Biochemist: A lone tryptophan sits in a loop of this target, a DUF3783 domain-containing protein from Spirochaetales, and a nanobody is designed against the surface around it.

The target sequence, possibly a single domain of the protein: MNNPVIVMHGFTHEQMISIMRAAKAAAKEAGVDPLSIAFSSSTPTNMEWKLKDLIAEVREEHEYMKKNPPNGGRVV

The starting nanobody: QVQLQESGGGLVQAGGSLRLSCAASGYGSSIRGMGWYRQAPGKEREFVAAILRSGSINYADSVKGRFTISRDNAKNTVYLQMNSLKPEDTAVYYCAALVRLSGGLDYWGQGTQVTVSS

The predicted pose of the binder on its target:
Amino acid sequence: MNNPVIVMHGFTHEQMISIMRAAKAAAKEAGVDPLSIAFSSSTPTNMEWKLKDLIAEVREEHEYMKKNPPNGGRVV
Amino acid sequence: QVQLQESGGGLVQAGGSLRLSCAASGYGSSIRGMGWYRQAPGKEREFVAAILRSGSINYADSVKGRFTISRDNAKNTVYLQMNSLKPEDTAVYYCAALVRLSGGLDYWGQGTQVTVSS
């Protein structure tokens, strides 16, 4: 699976939510399925991961969450 | 929420070995990666080693070949085997766990002191 990945660094929680919405809207216009985009934020811990490993883990988490939506499908 | 408890720190002579443990409790099955960080007096906290859910491992250059990170998934515990210890390894060692990448959620332990005497 070659889901596109977006990693965000330096944004507040509210800013990240706004950026994610805009990215999904732009992706739809560009012919990319908005639900395919795997998002991550940087943390002190994952800043030290090799980029390829971060991308793989973000994709795996995204697929897991698609199959196991939080709170039975509700966004929290 | 995840709680992390480090153990295994202490005083050791240069050239010696120690094994640190970090037990995760609570939400352990959703941990994406765990790692060790250290902070020496007057210095910033620095990366030591990480092991990801996939099994991928990364080390800081300063500890490669001397330190080994490993994991026991049944116990939600990671270990840091520290061999050939040097005085410059003296620091408080912190365990950290990343729980969710999409939300950017890290948890940190309270730290364990490692002191390497010459």

How do they fit together?

Structural biologist: The structures are all computed, as is every verdict on whether a change helps, harms or spares binding; nothing is measured. Numbering runs sequentially along each chain, without an antibody scheme. That tryptophan, the target's Trp49, touches the binder's Leu52 in CDR2 and Leu98 and Leu101 in CDR3. To one side, the target's Thr43 and Thr45 meet the binder's Asp106. To the other, a target helix presents Glu57, Glu60 and Glu61. Each mutant is made from the best design so far, the incumbent, and compared with it.

Biochemist: What does Arg32Lys do, in CDR1?

Structural biologist: The modelled interface improves, and this mutant becomes the incumbent. The arginine forms salt bridges with the target's Glu57 and Glu60, hydrogen-bonds to the Glu57 backbone and leans on Glu61. Lysine keeps only Glu61, now with a salt bridge. The binder's Arg53 takes over the pairing with Glu57, while its Ser54 loses a backbone hydrogen bond there. Sharing the acidic helix between two positive residues may be the advantage.

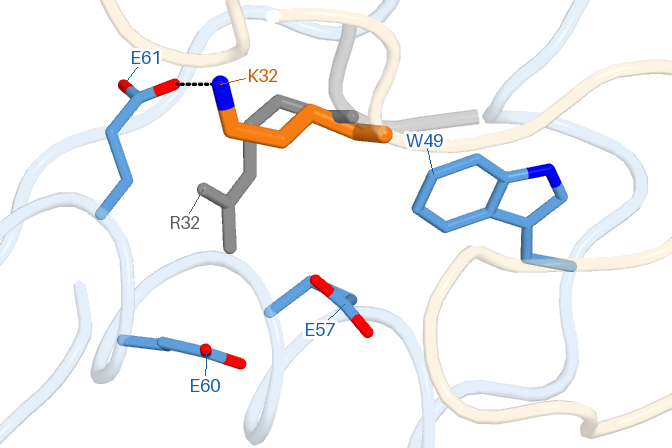
Arg32Lys near the target's Glu57, Glu60 and Glu61, with the old side chain gray, the new one orange and target residues blue. Here and below, any dashes link polar atoms that lie close in one sampled model; only those that persist from model to model count as bonds in the text.

Biochemist: And Asp106Leu, in CDR3?

Structural biologist: It underperforms badly in silico. Aspartate nestles against the target's Thr43 and Thr45, hydrogen-bonding to both side chains and the Thr45 backbone. Leucine is similar in size, but its side chain cannot make those bonds, which probably explains the loss. The mutant has no reliable docking position, so its contacts cannot be read.

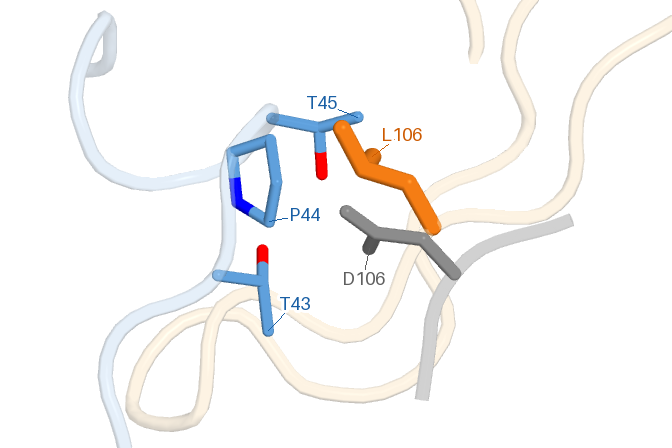
Asp106Leu laid onto the earlier design's pose, beside the target's Thr43, Pro44 and Thr45.

Biochemist: What about Ser102Leu, in the same loop?

Structural biologist: This one outperforms the incumbent in silico and takes its place. Serine contributes only a backbone hydrogen bond to the target's Glu61. Leucine keeps it and reaches the target's Met20 and Phe39. Next door, the binder's Leu101 gains contact with Glu61 and gives up a backbone bond to Ser40. The likely benefit is covering a hydrophobic patch that serine leaves unused.

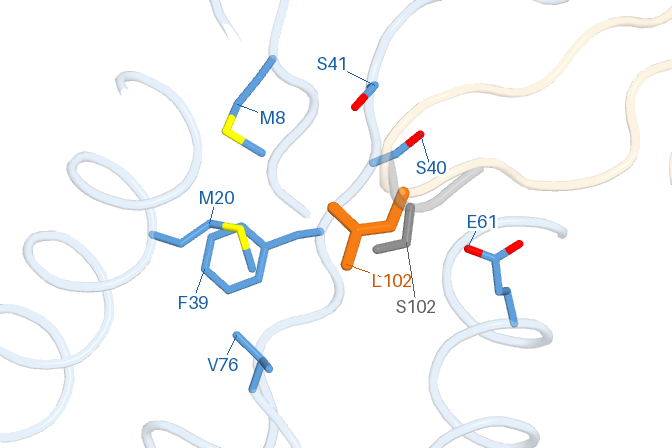
Ser102Leu among target residues including Met20, Phe39 and Glu61.

Biochemist: How does its neighbour respond to Leu101Ala?

Structural biologist: The modelled interface deteriorates sharply. Leu101 lies against the target's Trp49, Glu57, Val58 and Glu61. Alanine retains backbone hydrogen bonds to Ser41 and Glu61 but none of that packing. The binder's Lys32 also loses its salt bridge, and a few new hydrogen bonds elsewhere fail to compensate. A methyl group seems too small to fill the space between the tryptophan and the helix.

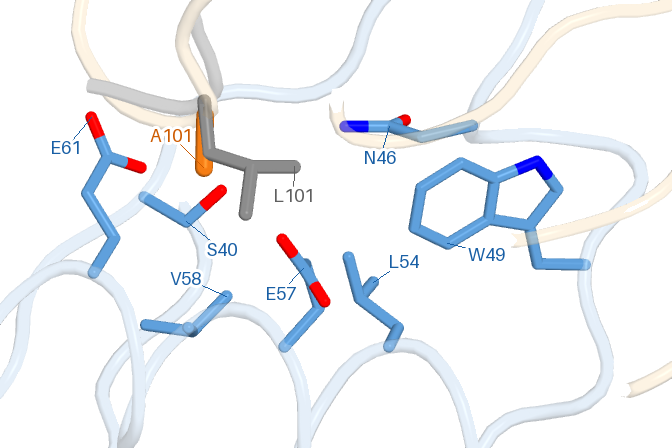
Leu101Ala with target residues including Trp49, Glu57, Val58 and Glu61.

Biochemist: Suppose the replacement is Leu101Thr.

Structural biologist: It also underperforms by a wide margin in silico. Threonine keeps the backbone bonds and adds hydrogen bonds to the target's Ser40 and Glu61, yet the leucine's packing again disappears. I infer that polar contacts are a poor substitute for nonpolar bulk here.

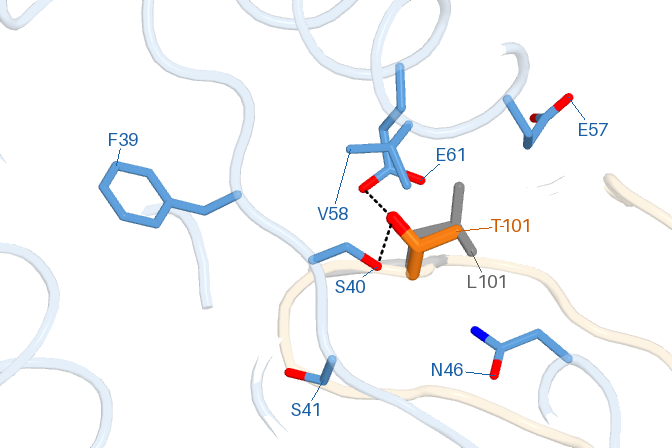
Leu101Thr with target residues including Ser40, Ser41, Val58 and Glu61.

Biochemist: Back at position 106, what happens with Asp106Ser?

Structural biologist: There is a large deterioration in the modelled interface. Serine still touches the target's Thr45 and hydrogen-bonds to it, but misses Thr43 and the Thr45 backbone. The binder's Leu98 loses touch with Thr43 too. Taken with the leucine result, this suggests the site needs a carboxylate's reach and its ability to accept several hydrogen bonds at once.

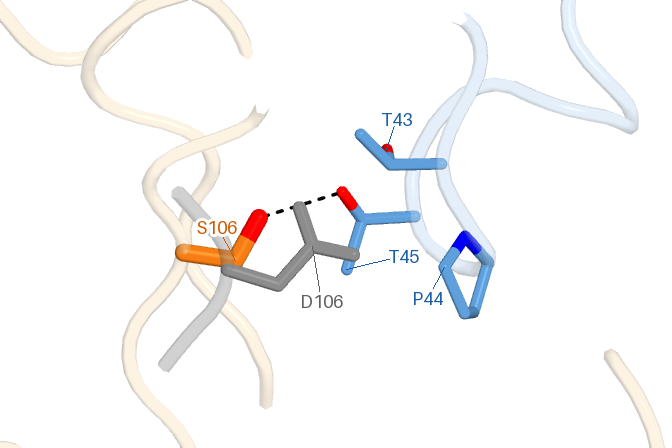
Asp106Ser beside the target's Thr43, Pro44 and Thr45.

Biochemist: And Val99Leu, also in CDR3?

Structural biologist: In silico it underperforms heavily. Valine and leucine both merely graze the target's Glu61, so the contacts do not explain it. Perhaps valine's compact, branched shape helps set the loop's conformation.

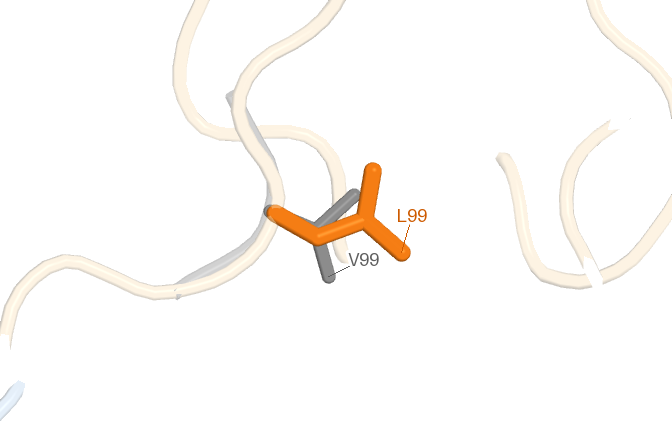
Val99Leu, with no target residue close enough to be drawn.

Biochemist: What comes of Leu101Glu?

Structural biologist: The modelled interface deteriorates severely, and no trustworthy pose emerges. In place of leucine's packing on the target's Trp49 and Val58, there would be a negative charge beside Glu57 and Glu61. Repulsion may add to the problem that alanine and threonine share, the loss of a bulky hydrophobic side chain.

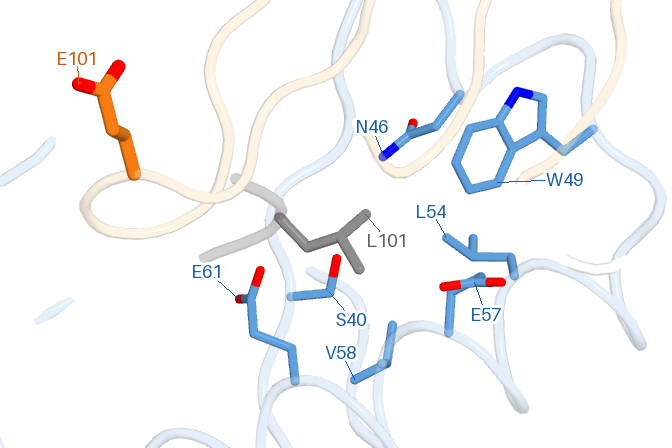
Leu101Glu laid onto the earlier design's pose, near the target's Trp49, Glu57, Val58 and Glu61.

Biochemist: How does Ala50Pro fare, in CDR2?

Structural biologist: It performs about the same in silico, so the incumbent stays. Alanine only brushes the target's Trp49, whereas proline rests on both Glu48 and Trp49. A few contacts appear elsewhere, but the binder's Tyr37 loses its hydrogen bond to the target's Thr45 backbone. The gains and the loss may simply cancel.

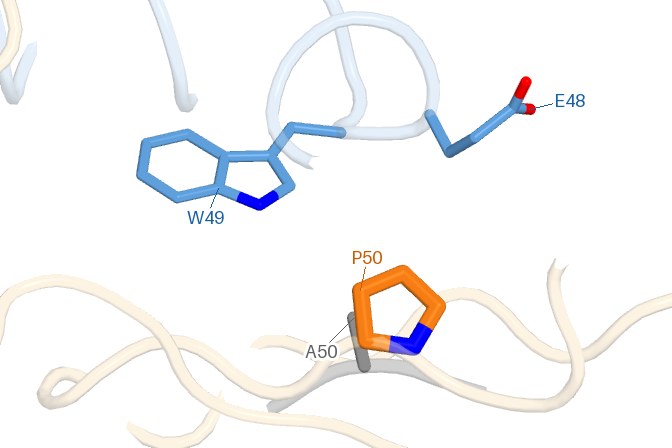
Ala50Pro next to the target's Glu48 and Trp49.

Biochemist: What is the effect of Arg100Gln, in CDR3?

Structural biologist: The modelled interface deteriorates greatly. Arginine has only a glancing contact with the target's Glu61. Glutamine makes backbone hydrogen bonds to the target's Ser40 and Glu61, bonds to Asn46, and lies against Trp49, Leu54 and Glu57. That sounds richer, but it is largely the site the binder's Leu101 occupies in the incumbent, so the loop may have slipped and put a polar group there. The binder's Tyr37 also loses its bond to the Thr45 backbone.

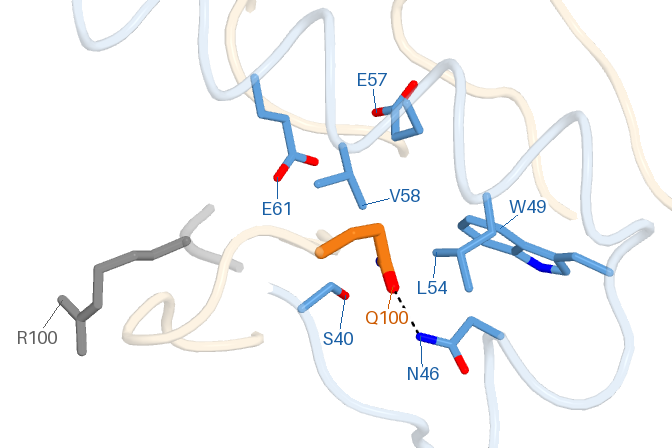
Arg100Gln, with the old binder laid onto the new pose, near the target's Ser40, Asn46, Trp49, Leu54, Glu57 and Glu61.

Biochemist: And Ile31Val, in CDR1?

Structural biologist: The modelled interface improves, making this the new incumbent. Neither side chain has a lasting contact with the target, so the effect looks indirect. The binder's Arg53 now settles against the target's Glu57 and Glu60, and its Ser54 recovers the backbone bond to Glu57. The smaller residue may let CDR2 sit more closely on the helix.

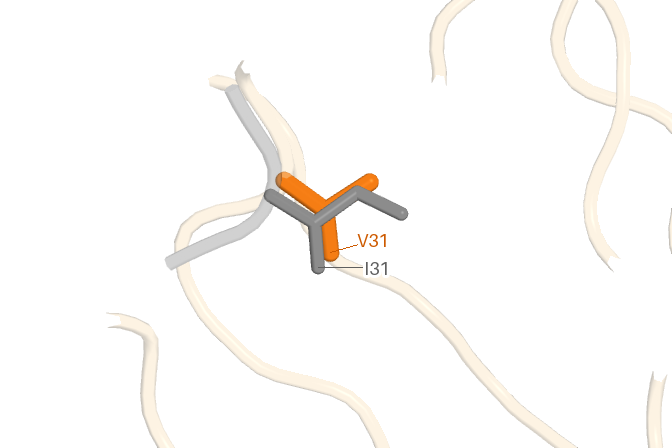
Ile31Val, with no target residue close enough to be drawn.

Biochemist: On that background, what does Val99Ser do?

Structural biologist: It underperforms markedly in silico. Valine makes no consistent target contact here, while serine hydrogen-bonds to the target's Glu61, but the whole binder shifts. Its Tyr27 meets the target's Tyr64, Met65 and Asn68, while its Lys32, Tyr37 and Arg53 lose established contacts. Since both a larger and a smaller, polar residue do poorly, valine's role is probably structural.

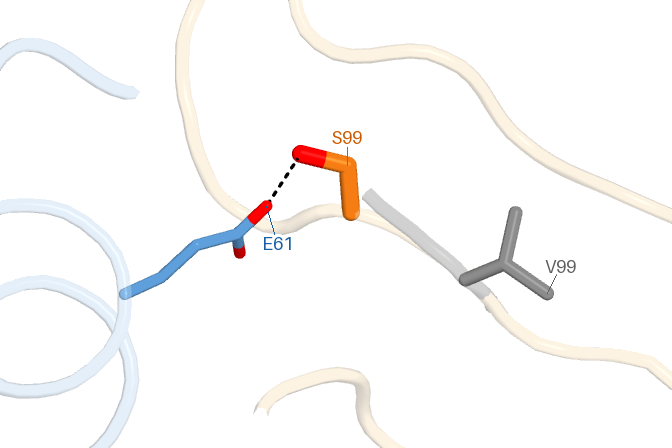
Val99Ser beside the target's Glu61.

Biochemist: What if Arg100Gln is made again, now with Val31 present?

Structural biologist: Once more the modelled interface deteriorates steeply. Where arginine skims the target's Glu61, glutamine makes the same contacts around Trp49 as before. The pose moves, and despite some new contacts, the binder's Lys32 loses its hold on Glu61 and its Tyr37 the Thr45 backbone bond. Arginine may help keep the loop in register, or supply useful charge near the acidic helix.

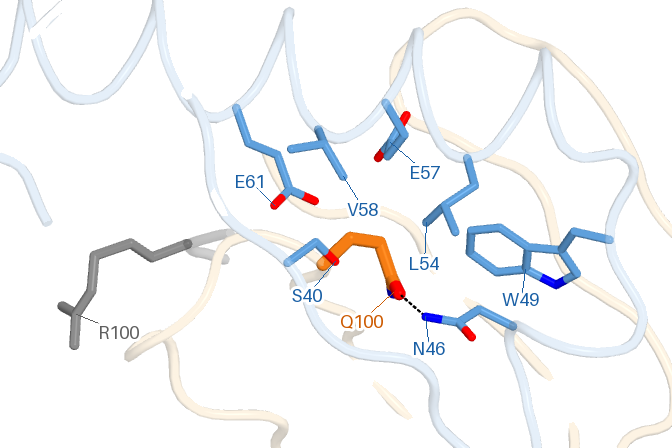
Arg100Gln on the Val31 background, with the old binder laid onto the new pose, near the target's Asn46, Trp49, Leu54 and Glu57.

Biochemist: What about Asn58Tyr, in CDR2?

Structural biologist: This mutant underperforms substantially in silico. Asparagine hydrogen-bonds to the target's Glu48 backbone and touches Lys50. Tyrosine gives up that bond, lies on the target's Trp49 and Lys50, and bonds to Asp53 and the Lys50 backbone. Meanwhile, the binder's Arg53 and Ser54 lose the contacts they gained with Val31. The big ring may lever CDR2 away from the helix.

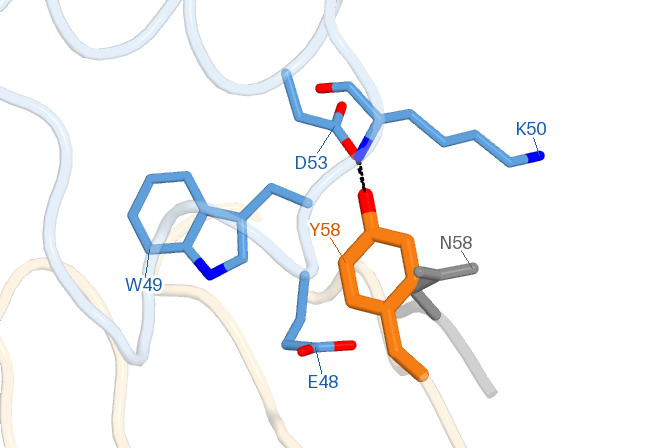
Asn58Tyr with the target's Glu48, Trp49, Lys50 and Asp53.

Biochemist: And Gly33Ala, in CDR1?

Structural biologist: A major deterioration of the modelled interface follows. Glycine scarcely reaches the target's Trp49. The added methyl presses on it, and the binder's Leu102 picks up the target's Met16. However, the binder's Arg53 loses its packing on Glu57 and Glu60 along with its salt bridge. There may be too little room for a side chain without displacing CDR2.

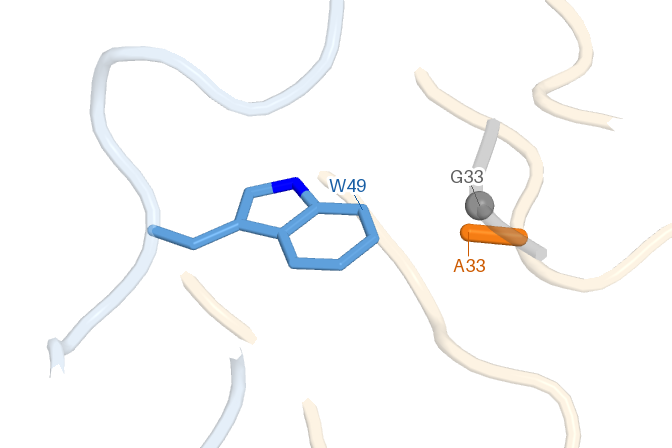
Gly33Ala beside the target's Trp49.

Biochemist: How does Ser56Arg compare, in CDR2?

Structural biologist: The modelled interface is essentially unchanged in quality, and the replacement is not kept. Serine hardly touches the target's Asp53, whereas arginine lies along it and forms salt bridges with Glu57 and Glu60. But the binder's Arg53 loses its packing on those glutamates, its Asn58 swaps hydrogen-bond partners, and its Lys64 approaches the like-charged target Lys50. The new arginine seems mostly to compete for partners already in use.

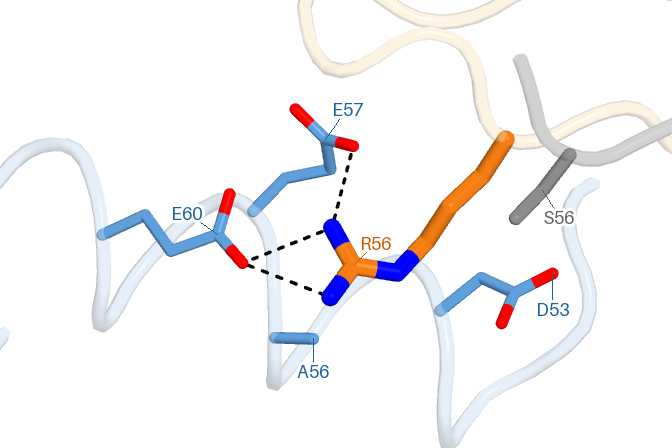
Ser56Arg with the target's Asp53, Ala56, Glu57 and Glu60.

Biochemist: Which design comes out best overall?

Structural biologist: The one carrying Ile31Val + Arg32Lys + Ser102Leu. It far outperforms the starting nanobody in silico, and its interface is predicted with confidence.

Its sequence: QVQLQESGGGLVQAGGSLRLSCAASGYGSSVKGMGWYRQAPGKEREFVAAILRSGSINYADSVKGRFTISRDNAKNTVYLQMNSLKPEDTAVYYCAALVRLLGGLDYWGQGTQVTVSS

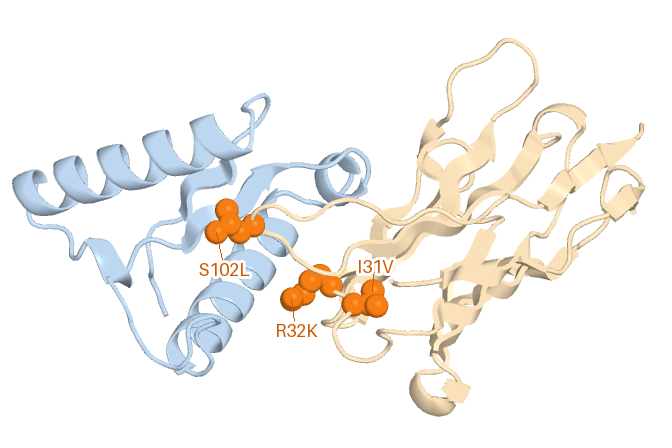
The whole final complex, with the target pale blue, the binder pale orange and the side chains that differ from the start as orange spheres.

Biochemist: So what does this target want from a binder?

Structural biologist: The predictions favor two leucines in CDR3: Leu101 against the target's Trp49 and Val58, and Leu102 on its Met20 and Phe39, with the loop's backbone bonded to Ser40, Ser41 and Glu61. They favor aspartate at binder position 106 to bridge the target's Thr43 and Thr45, with the framework's Tyr37 and Trp108 also resting on Thr45. The acidic helix suits positive partners, the binder's Lys32 for Glu61 and Arg53 for Glu57, though another arginine at 56 brings no predicted gain.

They also favor the binder's Val31, Gly33, Val99 and Arg100, which hardly touch the target but may position the loops. The things to avoid are small, polar or acidic residues at 101, leucine or serine at 106, and added bulk at 33 or 58. In these models, a new contact is often a poor bargain when it unseats those already there.